Side-chain swaps in a minibinder against a YtkA-like domain

The surface covered by the binder was a strand of the target and the loop leading into it. The target was a YtkA-like domain-containing protein from Paenibacillus ginsengarvi, possibly one domain of a longer chain. All structures and binding effects described here, however plausible, were computed rather than measured.

Target sequence: MYAVSIESPEQIKIKEVFSMTATLLNSSSNRVAIRHASKLFKFIIKDSKGKRVNVIAMADVGKVGPFGTNETLTEQYEYKLESPGQYEVSAIAVFQIGDGEHQENYELETNKLVIEVMR

Starting binder, 68 residues: QGSFDLGNYRVSYTPVRIKDDSGEVLYEYKFVARQKEDPGIRLYAEIFAKEEQLDEAIEAVKKEFLAL

Each mutant was made from the best design so far, called the template, and compared with it. Swaps always refer to binder residues.

1. F48H changed the binder's fourth strand. The starting design could not be placed reliably on the target, so F48 had no assignable contacts. The mutant was predicted to gain a great deal of affinity and became the template. H48 lay against target R52 in a well-defined complex. A smaller ring capable of hydrogen bonding probably suited this polar loop better than phenylalanine did.

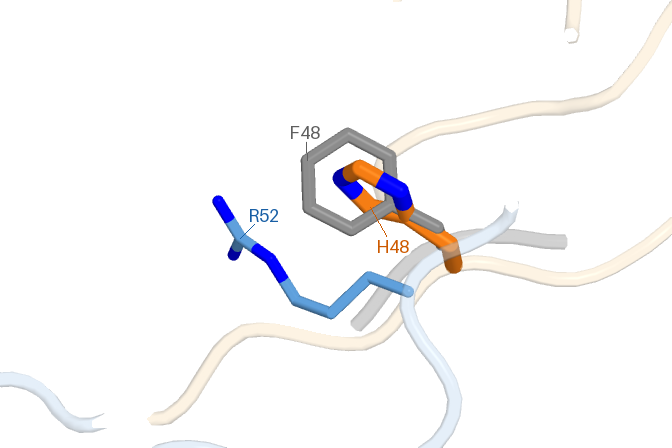
F48H beside target R52, with the old side chain in gray, the new one in orange and target residues in blue. Throughout, dashed lines are the polar contacts of just the one model drawn; some don't hold up in repeat predictions, and the text doesn't count them.

2. D21N altered a loop residue that rested on target K49 and shared a backbone hydrogen bond with it. On this prediction, the swap would make binding stronger, and it was carried forward. N21 kept those contacts and added a hydrogen bond to the K49 backbone, plausibly because an amide can donate where a carboxylate cannot. Binder H48 also gained a hydrogen bond to the backbone of target R52.

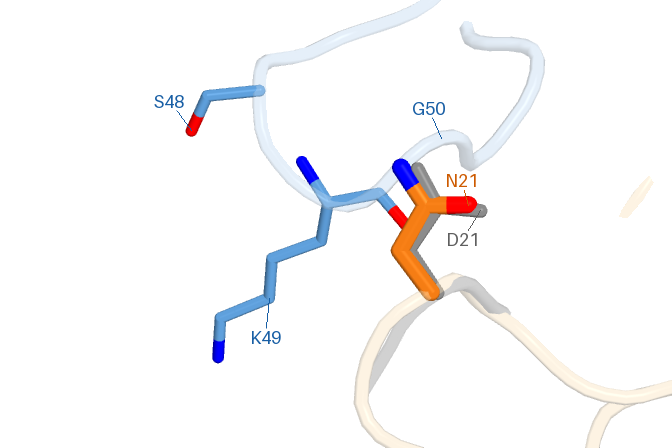
D21N with target S48, K49 and G50.

3. Y44W replaced a fourth-strand residue whose backbone was hydrogen-bonded to target M58. The modelled interface bound far worse, and the template stayed. No dependable pose remained. Tryptophan can make the same backbone bond, so its larger ring may have been hard to accommodate beside the paired strands.

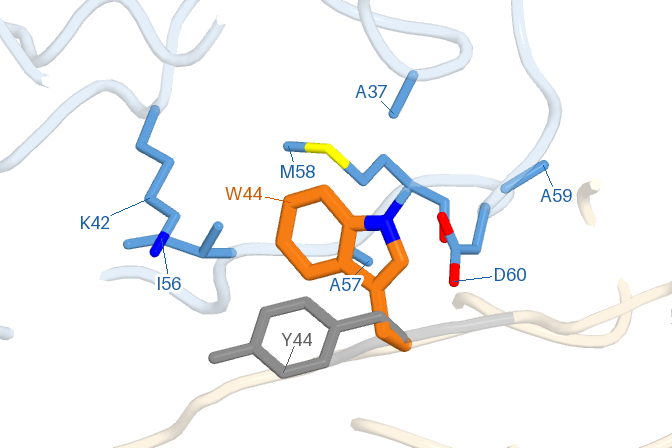
Y44W superposed on the template's pose, with nearby target residues including K42, M58 and D60.

4. E64K reversed the charge of a helix residue that leaned on target V55. The binder with this swap was predicted to underperform the template by a wide margin. It no longer docked in a defined way. E64 had made no salt bridge, so its contacts did not explain the loss, though added positive charge may have been unwelcome near a loop rich in lysine and arginine.

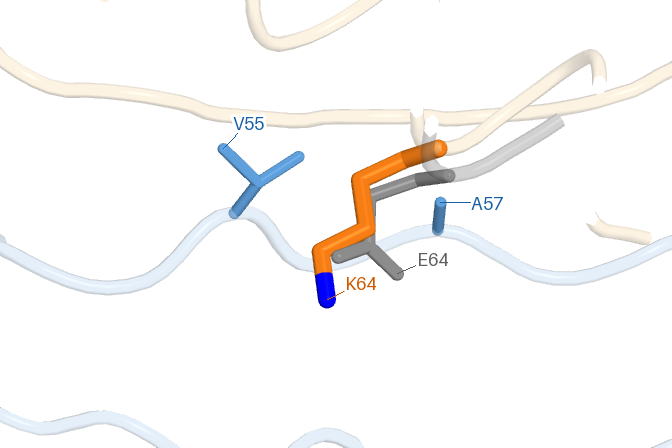
E64K with target V55 and A57.

5. R42Q changed a fourth-strand residue that met target D60 through a backbone hydrogen bond, packing and a salt bridge. What followed for computed binding was severe impairment. The binder's placement became uncertain. Neutral glutamine cannot form the salt bridge, which had probably helped to secure this end of the strand pairing.

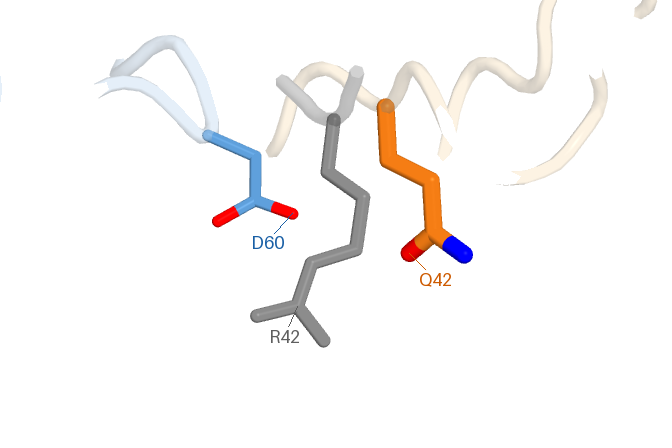
R42Q with target D60.

6. R42K+E64Q altered both the partner of target D60 and the helix residue lying on target V55. The mutant was expected to lose affinity. Binder K42 nevertheless retained each kind of contact with D60, while Q64 touched target A57 as well as V55. Keeping a positive charge at 42 may have preserved the pose, but the contacts did not account for the decline, and either swap could have caused it.

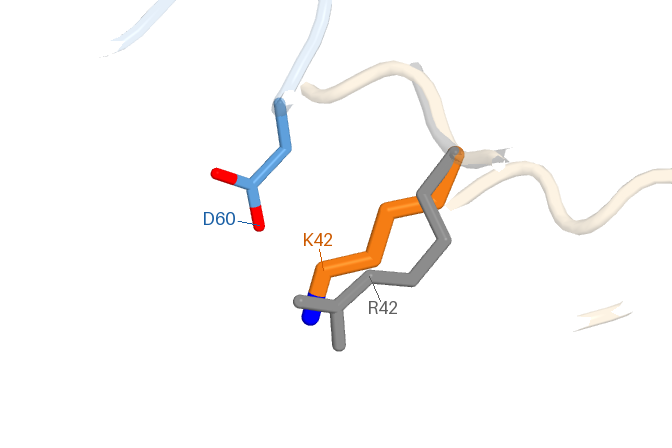
R42K with target D60.

7. E46Y replaced a fourth-strand glutamate that formed salt bridges with target K42 and R52, packed against target I56 and bonded to its backbone. By prediction, this would make binding weaker. Y46 held on to the backbone bond alone. The likely cost was the removal of a negative charge from between two positive target side chains.

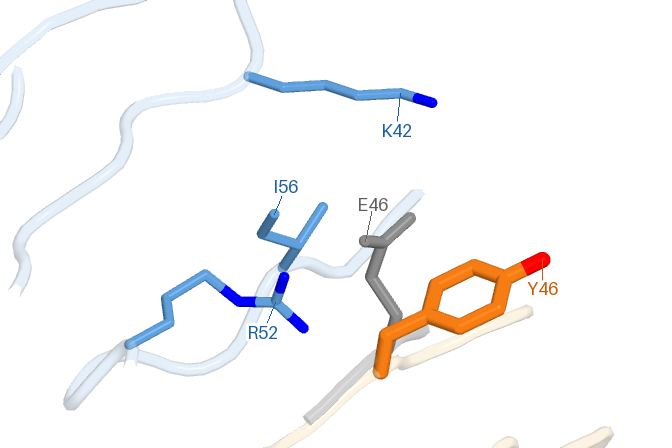
E46Y with target K42, R52 and I56.

8. E46I put a branched hydrocarbon at the same position, in place of the glutamate that bridged target K42 and R52. In the model, the interface bound much worse. I46 kept only the backbone bond to target I56. Binder E28 also lost its salt bridge to R52, and a new contact between binder F65 and target A57 did not compensate. Although isoleucine generally suits strands, this site appeared to need charge more.

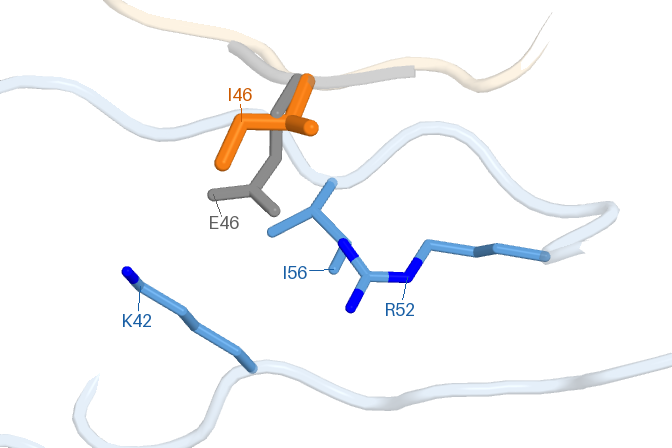
E46I with target K42, R52 and I56.

9. A45T+A49M enlarged two fourth-strand alanines, of which A45 sat against target A57 and A49 only grazed target K51. The double mutant fell far short of the template in predicted binding. It had no reliable pose. Threonine may have crowded the close approach to A57, but the methionine could equally have been responsible.

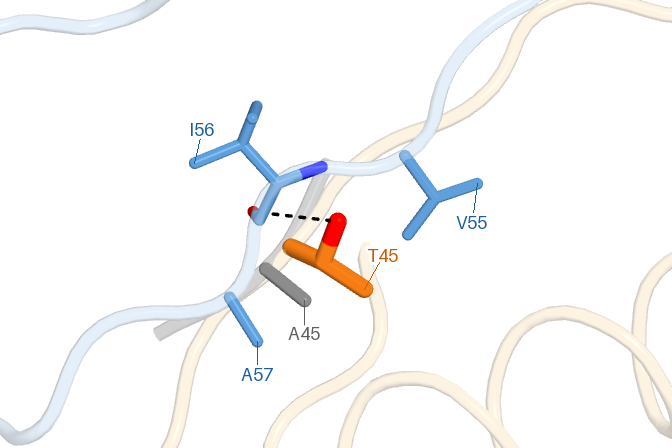
A45T with target V55, I56 and A57.

10. N21S+A45L changed the loop asparagine bonded to the backbone of target K49 and the alanine facing target A57. The predicted consequence was a large impairment of binding. The complex lost its defined arrangement. Serine may have been too short to replace the amide, and leucine too bulky for its space. Both mutants that enlarged A45 fared badly, but each carried a second swap.

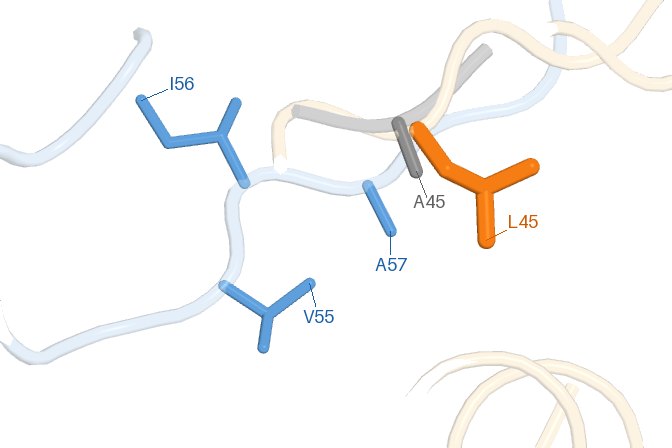
A45L superposed on the template's pose, with target V55, I56 and A57.

11. V25I+E28D made conservative changes in the third strand, where V25 had no persistent target contact and E28 formed a salt bridge with target R52. The mutant was predicted to give up affinity. I25 still made no lasting contact, and D28 still paired with R52. The shorter acid might have reached the arginine less comfortably, but the contacts showed no clear cause.

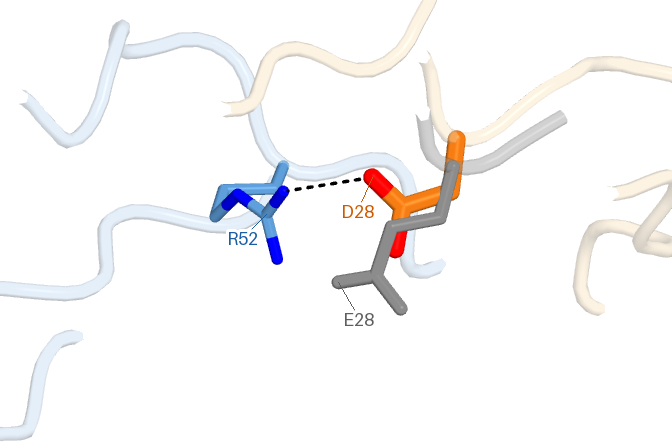
E28D with target R52.

12. R42Y put an aromatic ring in place of the arginine paired with target D60. According to the prediction, binding would become much weaker. No trustworthy pose emerged. Together with R42Q, this suggested that neither bulk nor hydrogen-bonding ability could stand in for positive charge opposite the aspartate.

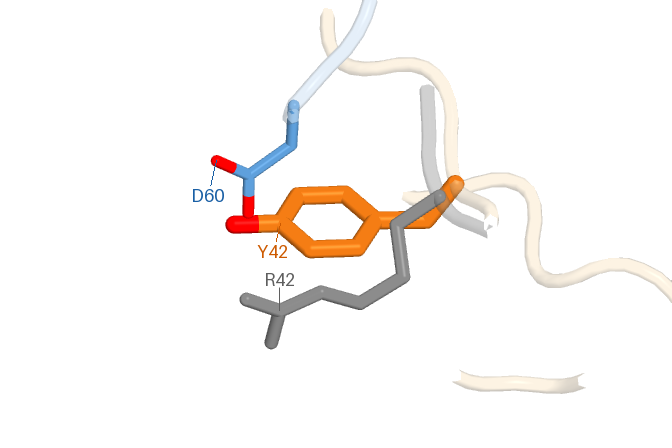
R42Y superposed on the template's pose, with target D60.

13. E46W+E64I made two glutamates hydrophobic, one that had bridged target K42 and R52 and one that had rested on target V55. The computed interface bound far worse. The binder had no settled position. Losing the charge at 46 fitted the earlier results there, although the share due to I64 could not be separated.

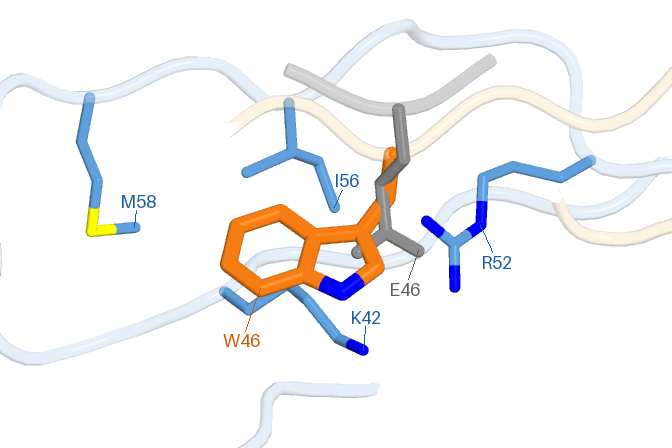
E46W with target K42, R52, I56 and M58.

14. V61I+L68Y enlarged a helix residue that brushed target V55 and the terminal leucine, which lay on target A57 and M58. This binder was expected to underperform the template heavily. Its docking became ill-defined. One or both larger side chains may have overfilled the space along the target's hydrophobic strand.

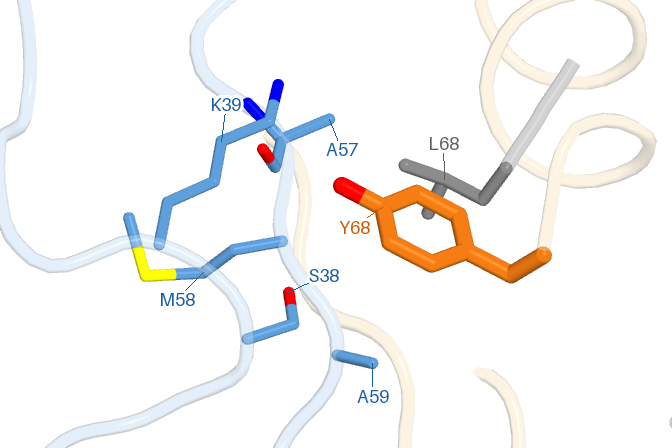
L68Y with nearby target residues including A57, M58 and A59.

15. E28K+R42G changed the binder's salt-bridge partners for target R52 and D60, respectively. A steep impairment of binding followed in the prediction. The mutant could not be placed with any certainty. Lysine at 28 would be expected to repel R52, while glycine would give up the charge pairing with D60 and might loosen the strand. Either could have been enough.

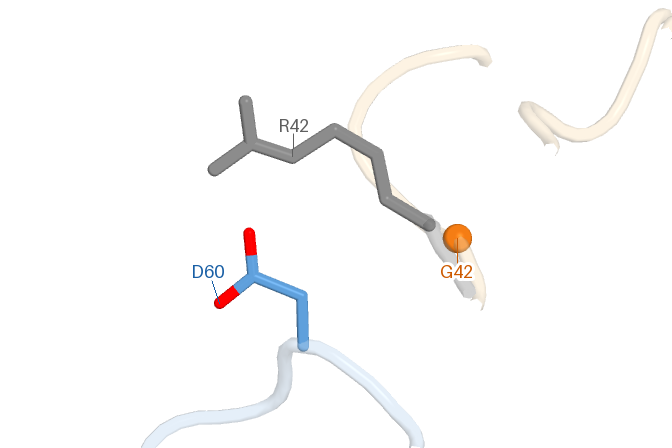
R42G superposed on the template's pose, with target D60.

16. R17E+H48S changed a second-strand arginine with no lasting target contact and the histidine that lay on target R52 and bonded to its backbone. The mutant was computed to lose much of its affinity. S48 still touched R52 but lacked the hydrogen bond, and E17 made no stable contact. Serine's short reach was a plausible cause, though an indirect effect of R17E could not be excluded.

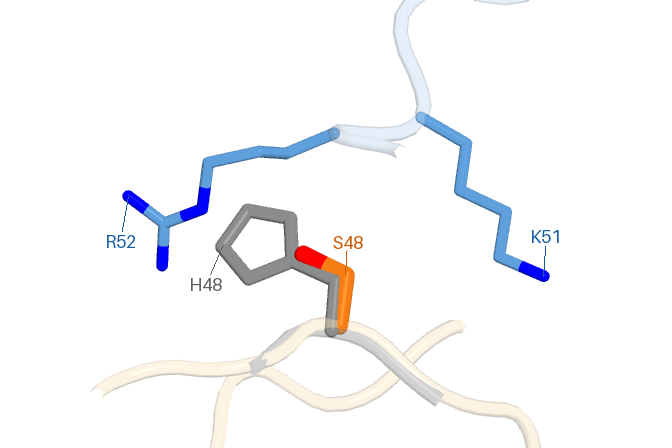
H48S with target K51 and R52.

17. D20E lengthened a second-strand residue that packed against target K49. On this prediction, binding would be far weaker. E20 made only glancing contact with target K51, and neighbouring binder N21 lost its hydrogen bonds and packing with K49. The charge was unchanged, so the extra methylene probably disturbed the local fit that held the binder's loop against the target.

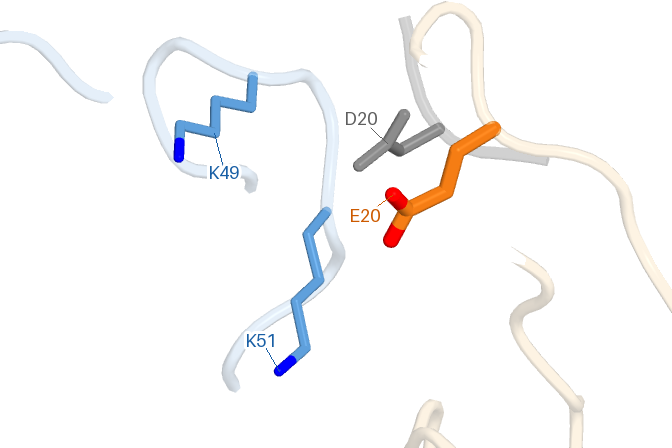
D20E with target K49 and K51.

18. S22D+Q53E placed acids in two loops, where S22 had no regular target contact and Q53 just reached target K51. The modelled interface bound better, and this mutant became the template. D22 formed a salt bridge with target K49, and E53 formed one with K51. Complementing these lysines at the rim of the interface probably helped, although neither swap was tried alone.

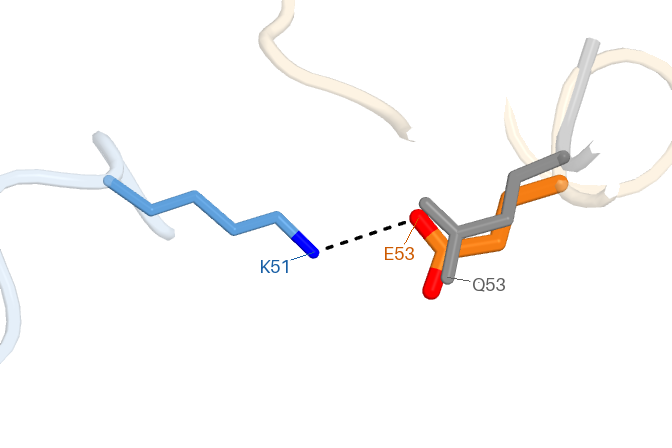
Q53E with target K51.

19. E28D+F65L shortened the acid paired with target R52 and replaced a helix phenylalanine that had no consistent target contact. The mutant was predicted to underperform the new template and was not kept. D28 still bridged to R52 and L65 made no steady contact, but binder E46 lost its salt bridge to target K42. The shorter acid may have shifted this charge network, or L65 may have altered the binder's own packing. E28D was never tested by itself.

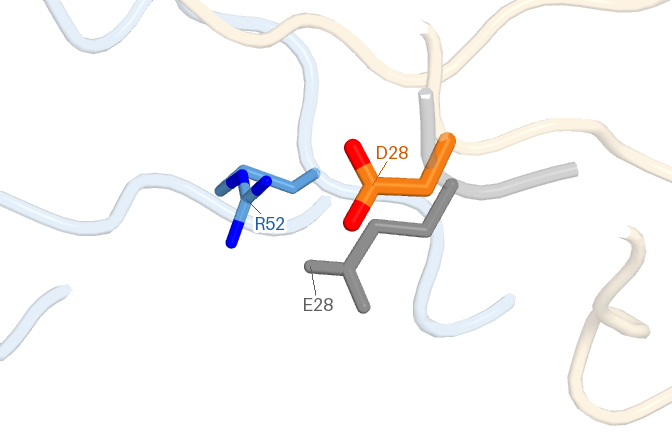
E28D with target R52.

The best design overall was mutant 18, carrying F48H+D21N+S22D+Q53E. It had a well-defined modelled interface and was predicted to bind far better than the starting binder.

Final sequence: QGSFDLGNYRVSYTPVRIKDNDGEVLYEYKFVARQKEDPGIRLYAEIHAKEEELDEAIEAVKKEFLAL

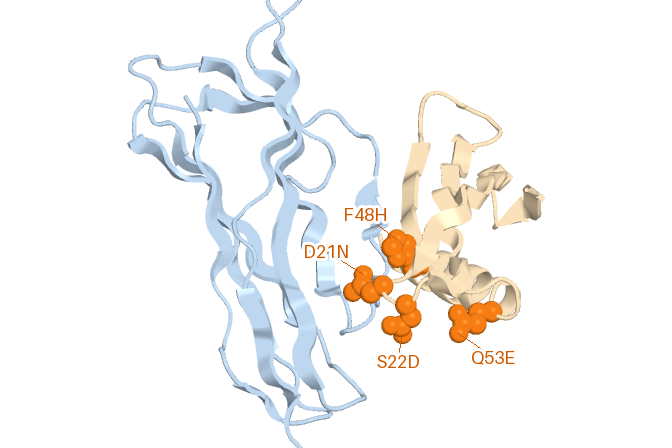
The final complex, with the target in pale blue, the binder in pale orange and side chains that differ from the start as orange spheres.

The predictions favored a binder strand paired with the target's strand, through backbone bonds from binder 42, 44 and 46 to target D60, M58 and I56. Along it, they favored arginine at 42 for target D60, tyrosine over tryptophan at 44, and glutamate at 46 for target K42 and R52. Binder L43, A45, I47, E64 and L68 covered the target's hydrophobic stretch from V55 to A59. Mutants with larger residues at 45, or at 61 and 68, did poorly, though always with paired swaps.

At the target's basic loop, the models preferred polar side chains of the proper length: histidine at binder 48 and asparagine at 21 to bond to the backbone of target R52 and K49, and aspartate at 20 to sit against K49. Binder acids D22, E53 and E28 met target K49, K51 and R52, respectively. The changes to avoid, on these predictions, were removing the charge at 42 or 46, putting lysine at 64, lengthening D20 and adding bulk beside the paired strands.